The starting design is a 65-residue helical minibinder set against a hydrogenase maturation protease from Campylobacterales, possibly a single domain of that protein. Binding effects and structures here are all predictions, and nothing has been measured.

Target sequence: MRVLVLGIGNVMFGDEGVGVHFVKMMDRNYKFSPKNGDKFDSSNLSGKFRSSNLDVANSNLSSDLARSDGSKFNADGANLELKFIDGGTLAMALTPVIAWADALIVADCISAEGGETGDVYFFGYEQMPPAVSWNGSAHEVEMLETLRLMELAGDLPRTKILGIVPKRIEPMSFELSAQAQEGANLMEKTLLNELSQLGFNYEKIANFSVSDIALEFSKKGAI

Starting design: MKADFGFLSEEELSEYVDRQNLEEMEYTYAYFKRLLELPGLSPFYREILERIVDKYEERLAEVRQ

Folding the sequences together gives this model.
């Protein structure tokens, strides 16, 4: 079973970037391994796993996607794979990346009627709560249309949304609100629980915050 | 405000395509070509997919020379 955790958002617009920063934070802080696979491979190659696996160019995308028409042979526990990807605002250009997965978890901002800043929601794509909207900005609307296109094509994986209510979206800002930072802690617990249910063990190997990750983007993101 | 959908960032798309090796480009290009053949594809989806395919055709022409 192939699992993709996809961060969506614009890192230059304050809290709008939290999904991207969250996914990068999770990839850096944790080493994941299959629950049933640990007994075969005793070598813990934590130093071999790139902390920047979130770069789409570094995802080894073509070798994984070469099996897009293949049967979902060995989907249960025997061949667990996990990728964390920084999707930015690429939208429909991400369809081959998304099609690689059997299970997709999208980390992004949402709107929620009666929700407060930093509130976290976790729901199936087809079972969006009535009070929740995932269309507050152009890139969320574009992501929704991407998933609908993949549904039409028959390529859509089982999709869940890990959403957070932003404080505000500030142009030309890499800074995250305190509420987004607090919400990211709940997002972390939620994602770890989901990945554990999907058959992964995890080990915490670092303690970066989403704000630590956002600061790194501010140093690189002079564009 | 929410309806300002449809602008794939040309800069992000170009950077994404430029990072791919030839095998990745050929696979991704074939995937998008297949999507263009879907029955019932709206003009909106067709326009975006054609822009993506055009970018890959440009890049593949450069790399193959």
């Amino acid at each position: 079973m192939r699992v993709l955790v996809l961060g969506i958002g614009n890192v230059m617009f304050g809290d709008e970037g939290v999904g991207v920063h969250f996914v990068k934070m999770m990839d850096r802080n944790y080493k994941f391994s299959p629950k049933n696979g640990d007994k075969f491979d005793s070598s813990n190659l934590s130093g071999k796993f790139r902390s920047s696996n979130l770069d789409v160019a570094n995802s080894n995308l073509s070798s994984d996607l070469a099996r897009s028409d293949g049967s979902k042979f060995n989907a249960d526990g025997a061949n667990l794979e996990l990728k964390f990807i920084d999707g930015g605002t690429l939208a429909m250009a991400l369809t081959p990346v998304i099609a690689w997965a059997d299970a997709l978890i999208v980390a992004d901002c949402i709107s929620a009627e009666g929700g407060e800043t930093g509130d976290v929601y976790f729901f199936g794509y087809e079972q969006m709560p009535p009070a929740v909207s995932w269309n507050g900005s152009a890139h969320e609307v574009e992501m929704l249309e991407t998933l609908r296109l993949m549904e039409l094509a028959g390529d859509l994986p089982r999709t869940k949304i890990l959403g957070i209510v932003p404080k505000r979206i500030e142009p030309m800002s890499f800074e995250l609100s305190a509420q987004a930072q607090e919400g990211a802690n709940l997002m972390e617990k939620t994602l770890l629980n989901e990945l554990s249910q999907l058959g992964f063990n995890y080990e915490k190997i670092a303690n970066f915050s989403v704000s630590d990750i956002a600061l790194e983007f501010s140093k690189k993101g002079a564009i | 405000m929410k309806a300002d959908f449809g602008f794939l960032s040309e800069e992000e798309l170009s950077e994404y395509v430029d990072r791919q090796n030839l095998e990745e480009m050929e696979y991704t290009y074939a995937y998008f070509k297949r999507l263009l053949e879907l029955p019932g594809l709206s003009p909106f989806y067709r326009e975006i997919l054609e822009r993506i395919v055009d970018k890959y055709e440009e890049r593949l022409a450069e790399v193959r020379q």

The binder's second and third helices cover the target's M92, A93, P96 and L149, with polar contacts to its E145 and D155. The first helix and the loop before it lie against target T89 and L90. Each candidate is built on the best design so far, called the template. Substitutions always refer to the binder.

The first candidate is E24N+Y45F+L49N. Binder E24 rests on target S62, L49 touches L149, and Y45 packs on M92, E145 and L149 while hydrogen-bonding to E145. The prediction reads as a probable loss in affinity. No reliable pose emerges, so the new contacts are unknown. Removing the tyrosine hydroxyl and putting a polar amide against a leucine are both plausible costs, but they cannot be separated. The template stays.

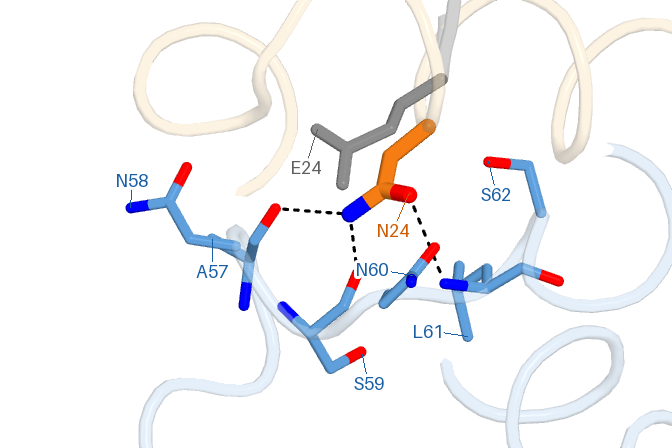
E24N beside target S62 and neighboring residues, with the old side chain gray, the new one orange and the target's residues blue. Dashes in these pictures mark polar contacts in a single prediction; the description keeps to bonds found in a majority of the models.

R34K changes a second-helix arginine that forms a salt bridge with target D155. Assessed computationally, this binder outperforms the template. Lysine makes the same bridge, so either positive group can pair with the aspartate, and the contacts do not explain the preference. R34K is carried forward.

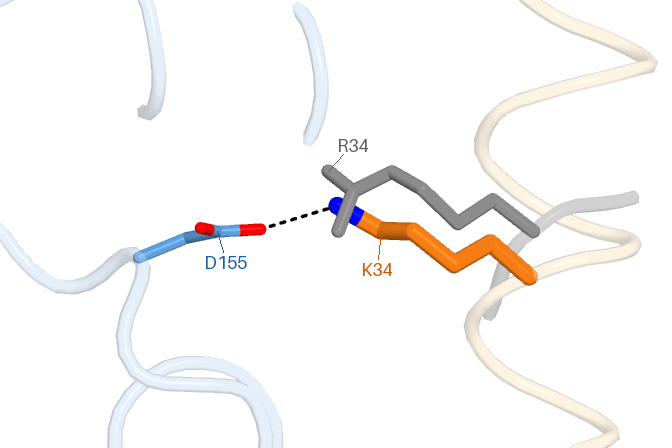
R34K with target D155.

Y16L replaces a first-helix tyrosine that, in this template, lies on target V56, L90 and A93. The variant gives a predicted affinity loss. The complex has no dependable pose to inspect. Leucine is hydrophobic too, so the site may need tyrosine's reach, flat ring or hydroxyl. Y16 stays.

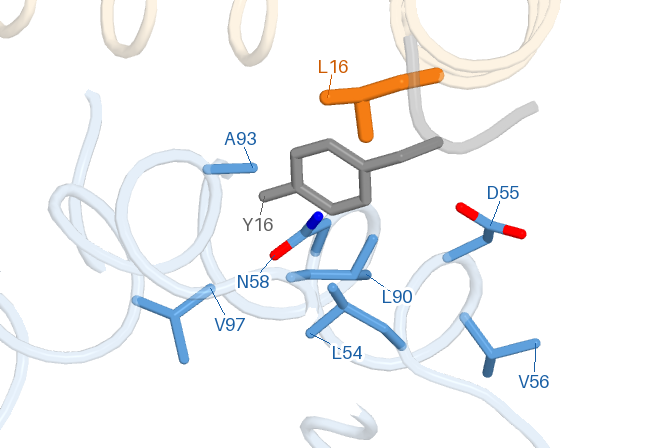
Y16L among target residues including V56, L90 and A93.

Next is L8I+E15A+T28D. Binder L8, in the opening loop, touches target L90; E15 in the first helix has no steady partner; and T28 in the second sits on P96. The computed binding outcome, against the template, is a large gain. I8 reaches A93 as well as L90, A15 remains free, and D28 keeps the P96 contact. Nearby, binder F5 now meets target V141, and G6 forms a backbone hydrogen bond to E142. A better-seated loop could contribute, though no single substitution can take the credit. All three enter the template.

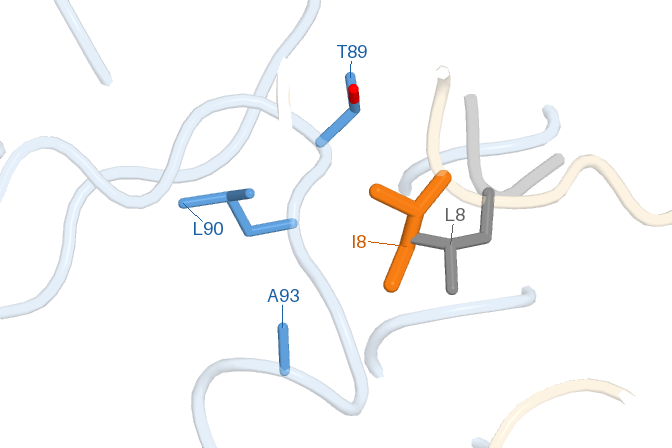
L8I with target T89, L90 and A93.

In F32Y+Y45H, the second-helix F32 starts out on target A93 and P96, and the third-helix Y45 on M92, L149 and its hydrogen-bond partner E145. When the pair is introduced, predicted binding improves. Y32 keeps the ring's packing and adds a hydrogen bond to the A93 backbone. H45 still touches M92 and L149 and bonds to both the side chain and backbone of E145. Binder L35 gains target L149 and F44 gains M92, while the G6 bond and the I8 contact with A93 disappear. Rings with polar groups seem to suit a hydrophobic surface edged with hydrogen-bond acceptors, but the two effects are not isolated. Both are kept.

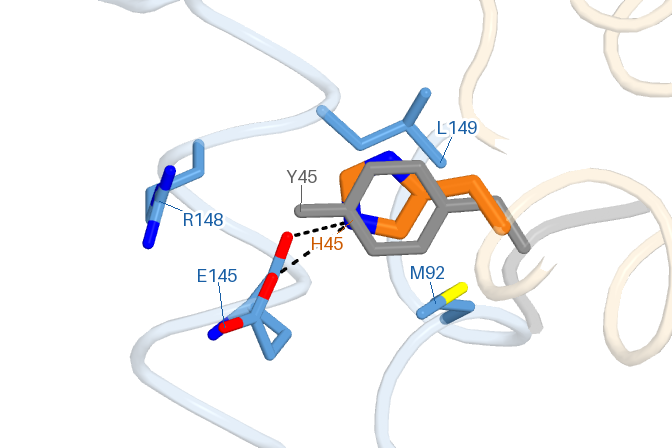
Y45H with target M92, E145, R148 and L149.

R19Q+Y27A+F44Y alters one position in each helix. Binder R19 grazes target S52 and N53, Y27 leans on P96, and F44 lies against M92 and E145. In silico, affinity is on par with the template. Q19 and A27 have no steady contacts, and Y44 keeps the partners F44 had. The ring at 27 may be dispensable, unless another change offsets its removal. The template is unchanged.

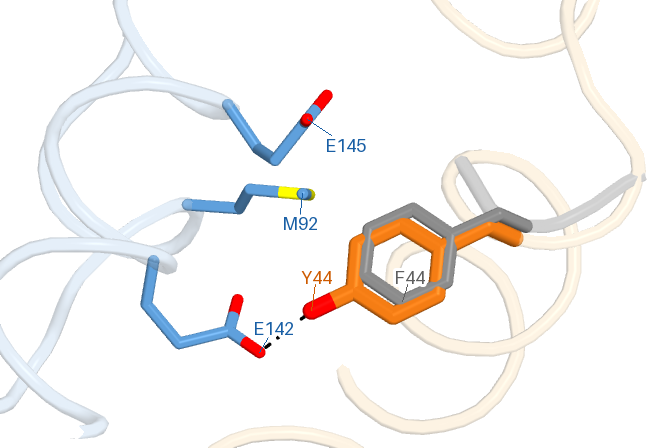
F44Y with target M92, E142 and E145.

L49E substitutes the third-helix leucine that touches target L149. The model's reading is a probable large loss in affinity. E49 still touches L149, but binder E12 loses its bond to the T89 backbone and its packing on L90, and L35 leaves T95. New contacts from binder Y16 and Y32 do not compensate. A carboxylate is probably costly to bury against leucine, which also fits the earlier result involving polar L49N. L49 stays.

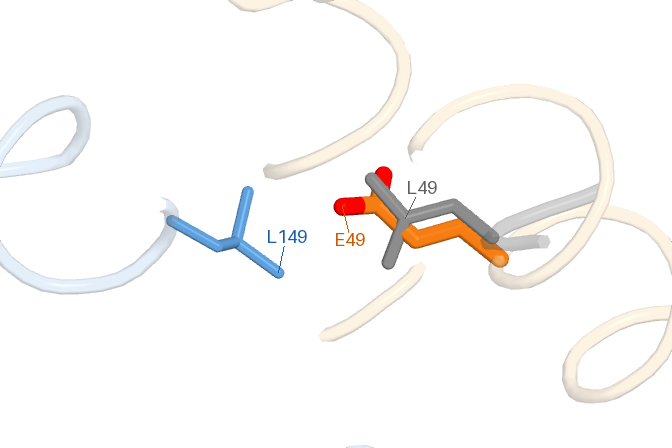
L49E with target L149.

D4H+Y31S pairs a loop position lacking steady contacts with a second-helix tyrosine that spans target T95, P96 and A99 and hydrogen-bonds to D155. On assessment, the binder is predicted to fall far short of the template. The pose moves, H4 finds no lasting partner, and S31 retains only P96. Serine is probably too short to cover that surface and reach D155, although D4H may share the blame. Neither is kept.

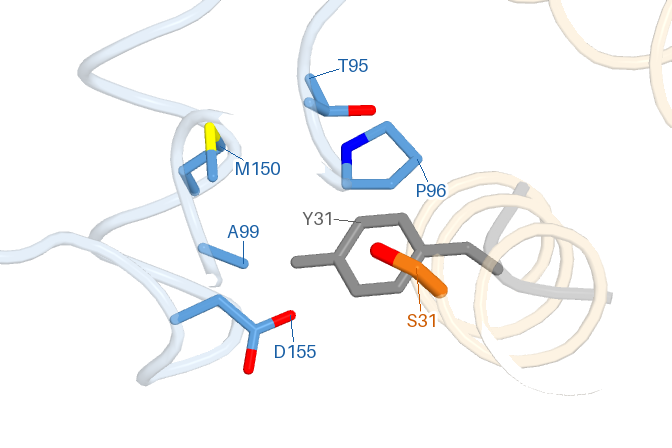
Y31S with target T95, P96, A99, M150 and D155.

L13I+Y16D lies in the first helix, where L13 brushes target L90 and A93 and Y16 now rests on L54 and L90. This variant yields a large predicted affinity loss. The binder repositions, neither new residue holds a steady contact, and E12 loses its bonds to T89 and its packing on L90. Binder Y32 and H45 add contacts elsewhere. A short, charged aspartate is likely a poor partner for leucines, and together with Y16L this suggests the tyrosine matters. The share due to L13I is unknown. The template stands.

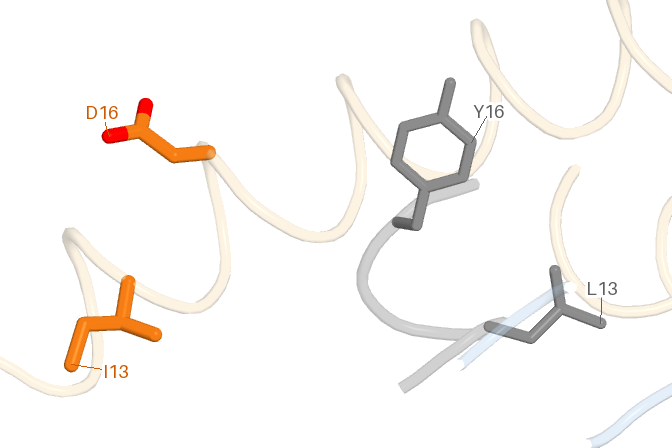
Y16D and L13I, with the old binder laid onto the new pose and no target residue near enough to be drawn.

F7G+R19Q changes loop residue F7, whose backbone hydrogen-bonds to target E142, and R19, which skims S52 and N53. Relative to the template, the computed outcome is a wash. G7 preserves the bond and Q19 just reaches S52. A backbone bond needs no particular side chain, which may explain why the ring can go. Neither substitution is adopted.

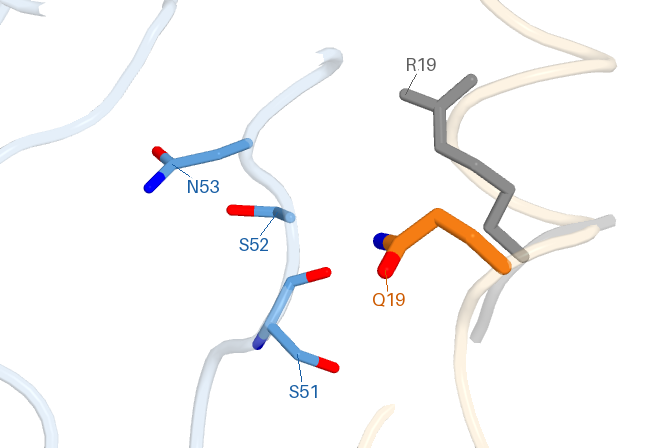
R19Q with target S51, S52 and N53.

R19Q+L38I combines the same lightly engaged arginine with L38, which sits on target L152 and A153 from the loop between the second and third helices. With these introduced, modelled binding holds steady. Q19 has no stable partner and I38 keeps both contacts, though the pose shifts and binder F44 leaves M92. An aliphatic side chain of the same size appears to serve. The template stays.

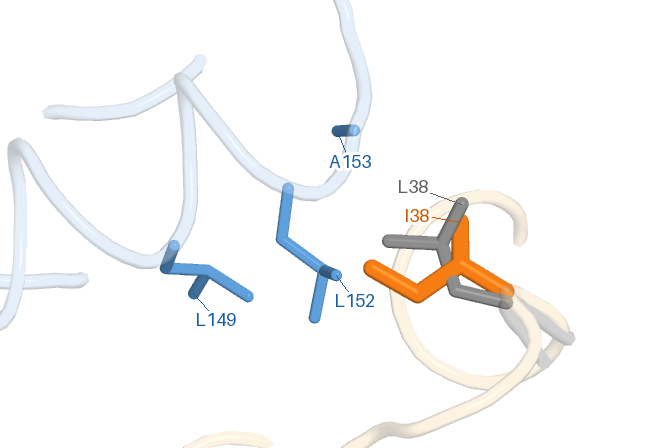
L38I with target L149, L152 and A153.

R19L puts a hydrophobic residue in place of the arginine that grazes target S52 and N53. Its in silico affinity matches the template's. L19 makes only glancing contact with S51, so the position is probably too peripheral for its chemistry to count for much. R19 remains.

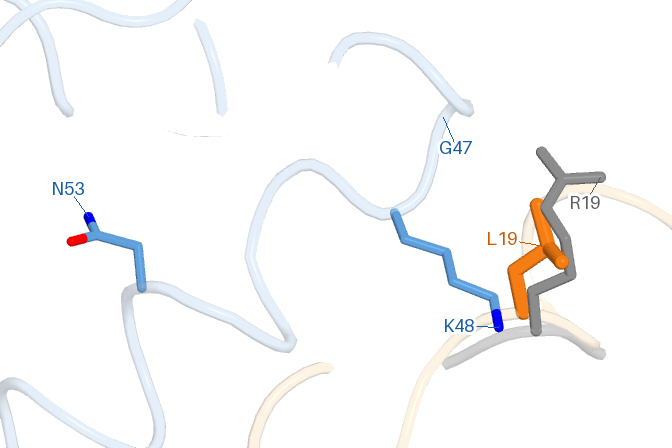
R19L with target G47, K48 and N53.

F5V+R19Q changes loop residue F5, which has no steady contact in the current template, along with R19 at the edge of target S52 and N53. The likely reading from the prediction is no real difference. V5 stays unengaged and Q19 brushes K48 and F49. Neither position seems to bear much load, and the template is retained.

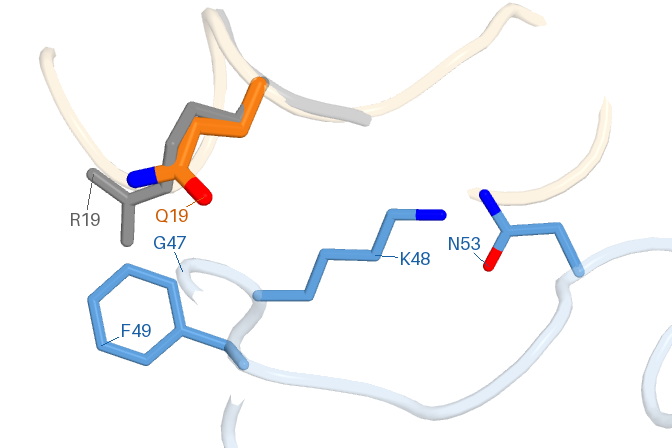
R19Q with target G47, K48, F49 and N53.

E23L replaces a second-helix glutamate with no steady target contact. Assessed in the model, the binder underperforms the template by a wide margin. L23 has no steady contact either, yet the pose shifts. Binder E12 loses its bond to the T89 backbone, L35 leaves T95 and F44 leaves M92, while Y16 and Y32 pick up contacts. No direct interaction explains this; the glutamate may support the binder's fold or its electrostatic fit. E23 stays.

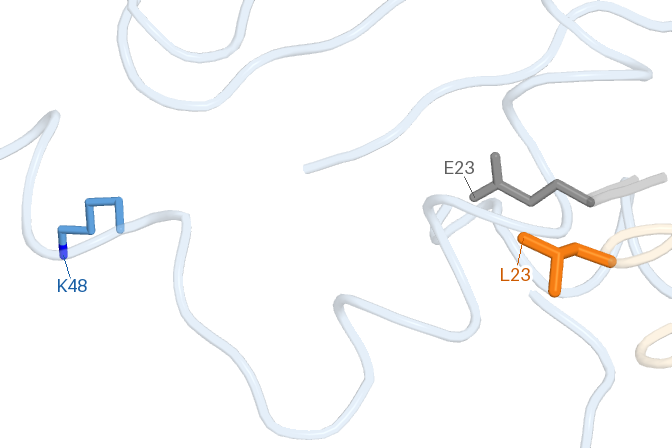
E23L with target K48.

F44Y, now alone, adds a hydroxyl to the third-helix ring lying on target M92 and E145. The variant shows predicted affinity parity. Y44 packs on the same residues and forms no new hydrogen bond, suggesting that the ring does the work. F44 is retained.

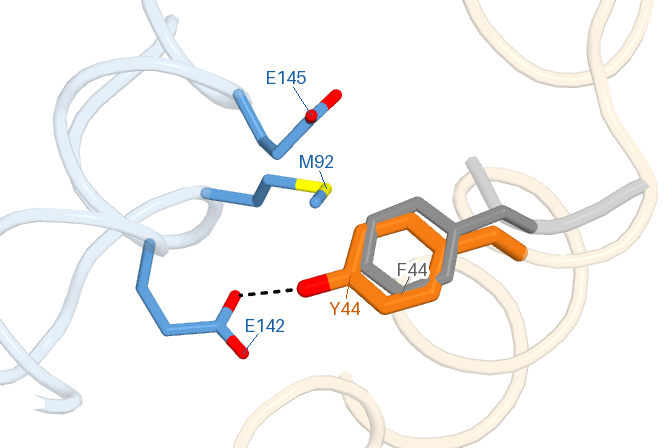
F44Y with target M92, E142 and E145.

L38F enlarges the loop leucine resting on target L152 and A153. Compared with the template, the expected binding outcome is a large loss. F38 keeps both partners, but the pose changes and binder L35 and L49 both lose target L149. Since isoleucine is tolerated here, the bulkier ring probably pries the neighboring helices off that patch. L38 stays.

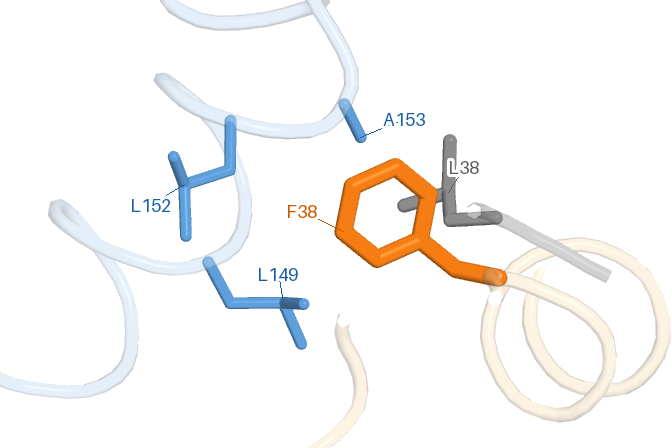
L38F with target L149, L152 and A153.

The best design overall is the template carrying L8I+E15A+T28D+F32Y+R34K+Y45H. It is predicted to bind far better than the start, with a confidently modelled interface in which binder D28 also forms a salt bridge to target R50.

Final design: MKADFGFISEEELSAYVDRQNLEEMEYDYAYYKKLLELPGLSPFHREILERIVDKYEERLAEVRQ

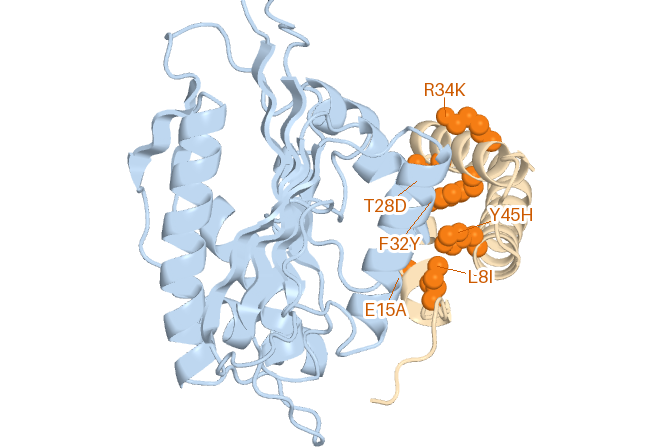
The whole final complex, with the target pale blue, the binder pale orange and side chains that differ from the start as orange spheres.

The predictions favor a binder that covers the target's hydrophobic M92, A93, P96 and L149 while meeting the polar groups around them. Binder Y31, Y32 and H45 do both, bonding to target D155, the A93 backbone and E145 respectively, though Y32 and H45 were only tried together. Aliphatic L35, I48, L49 and I52 fill the patch, and position 44 accepts phenylalanine or tyrosine. Position 38 suits leucine or isoleucine. At the margins, the best design uses tyrosine at 16 against target L54 and L90, E12 against T89, aspartate at 28 against R50, and lysine at 34 against D155.

Binder positions 5, 7 and 19, and perhaps 27, appear tolerant. The predictions argue against polar or charged residues at 49, smaller side chains at 16 and probably 31, and a bulky ring at 38. They also disfavor replacing E23 with leucine, so a residue with no steady target contact is not necessarily free to change.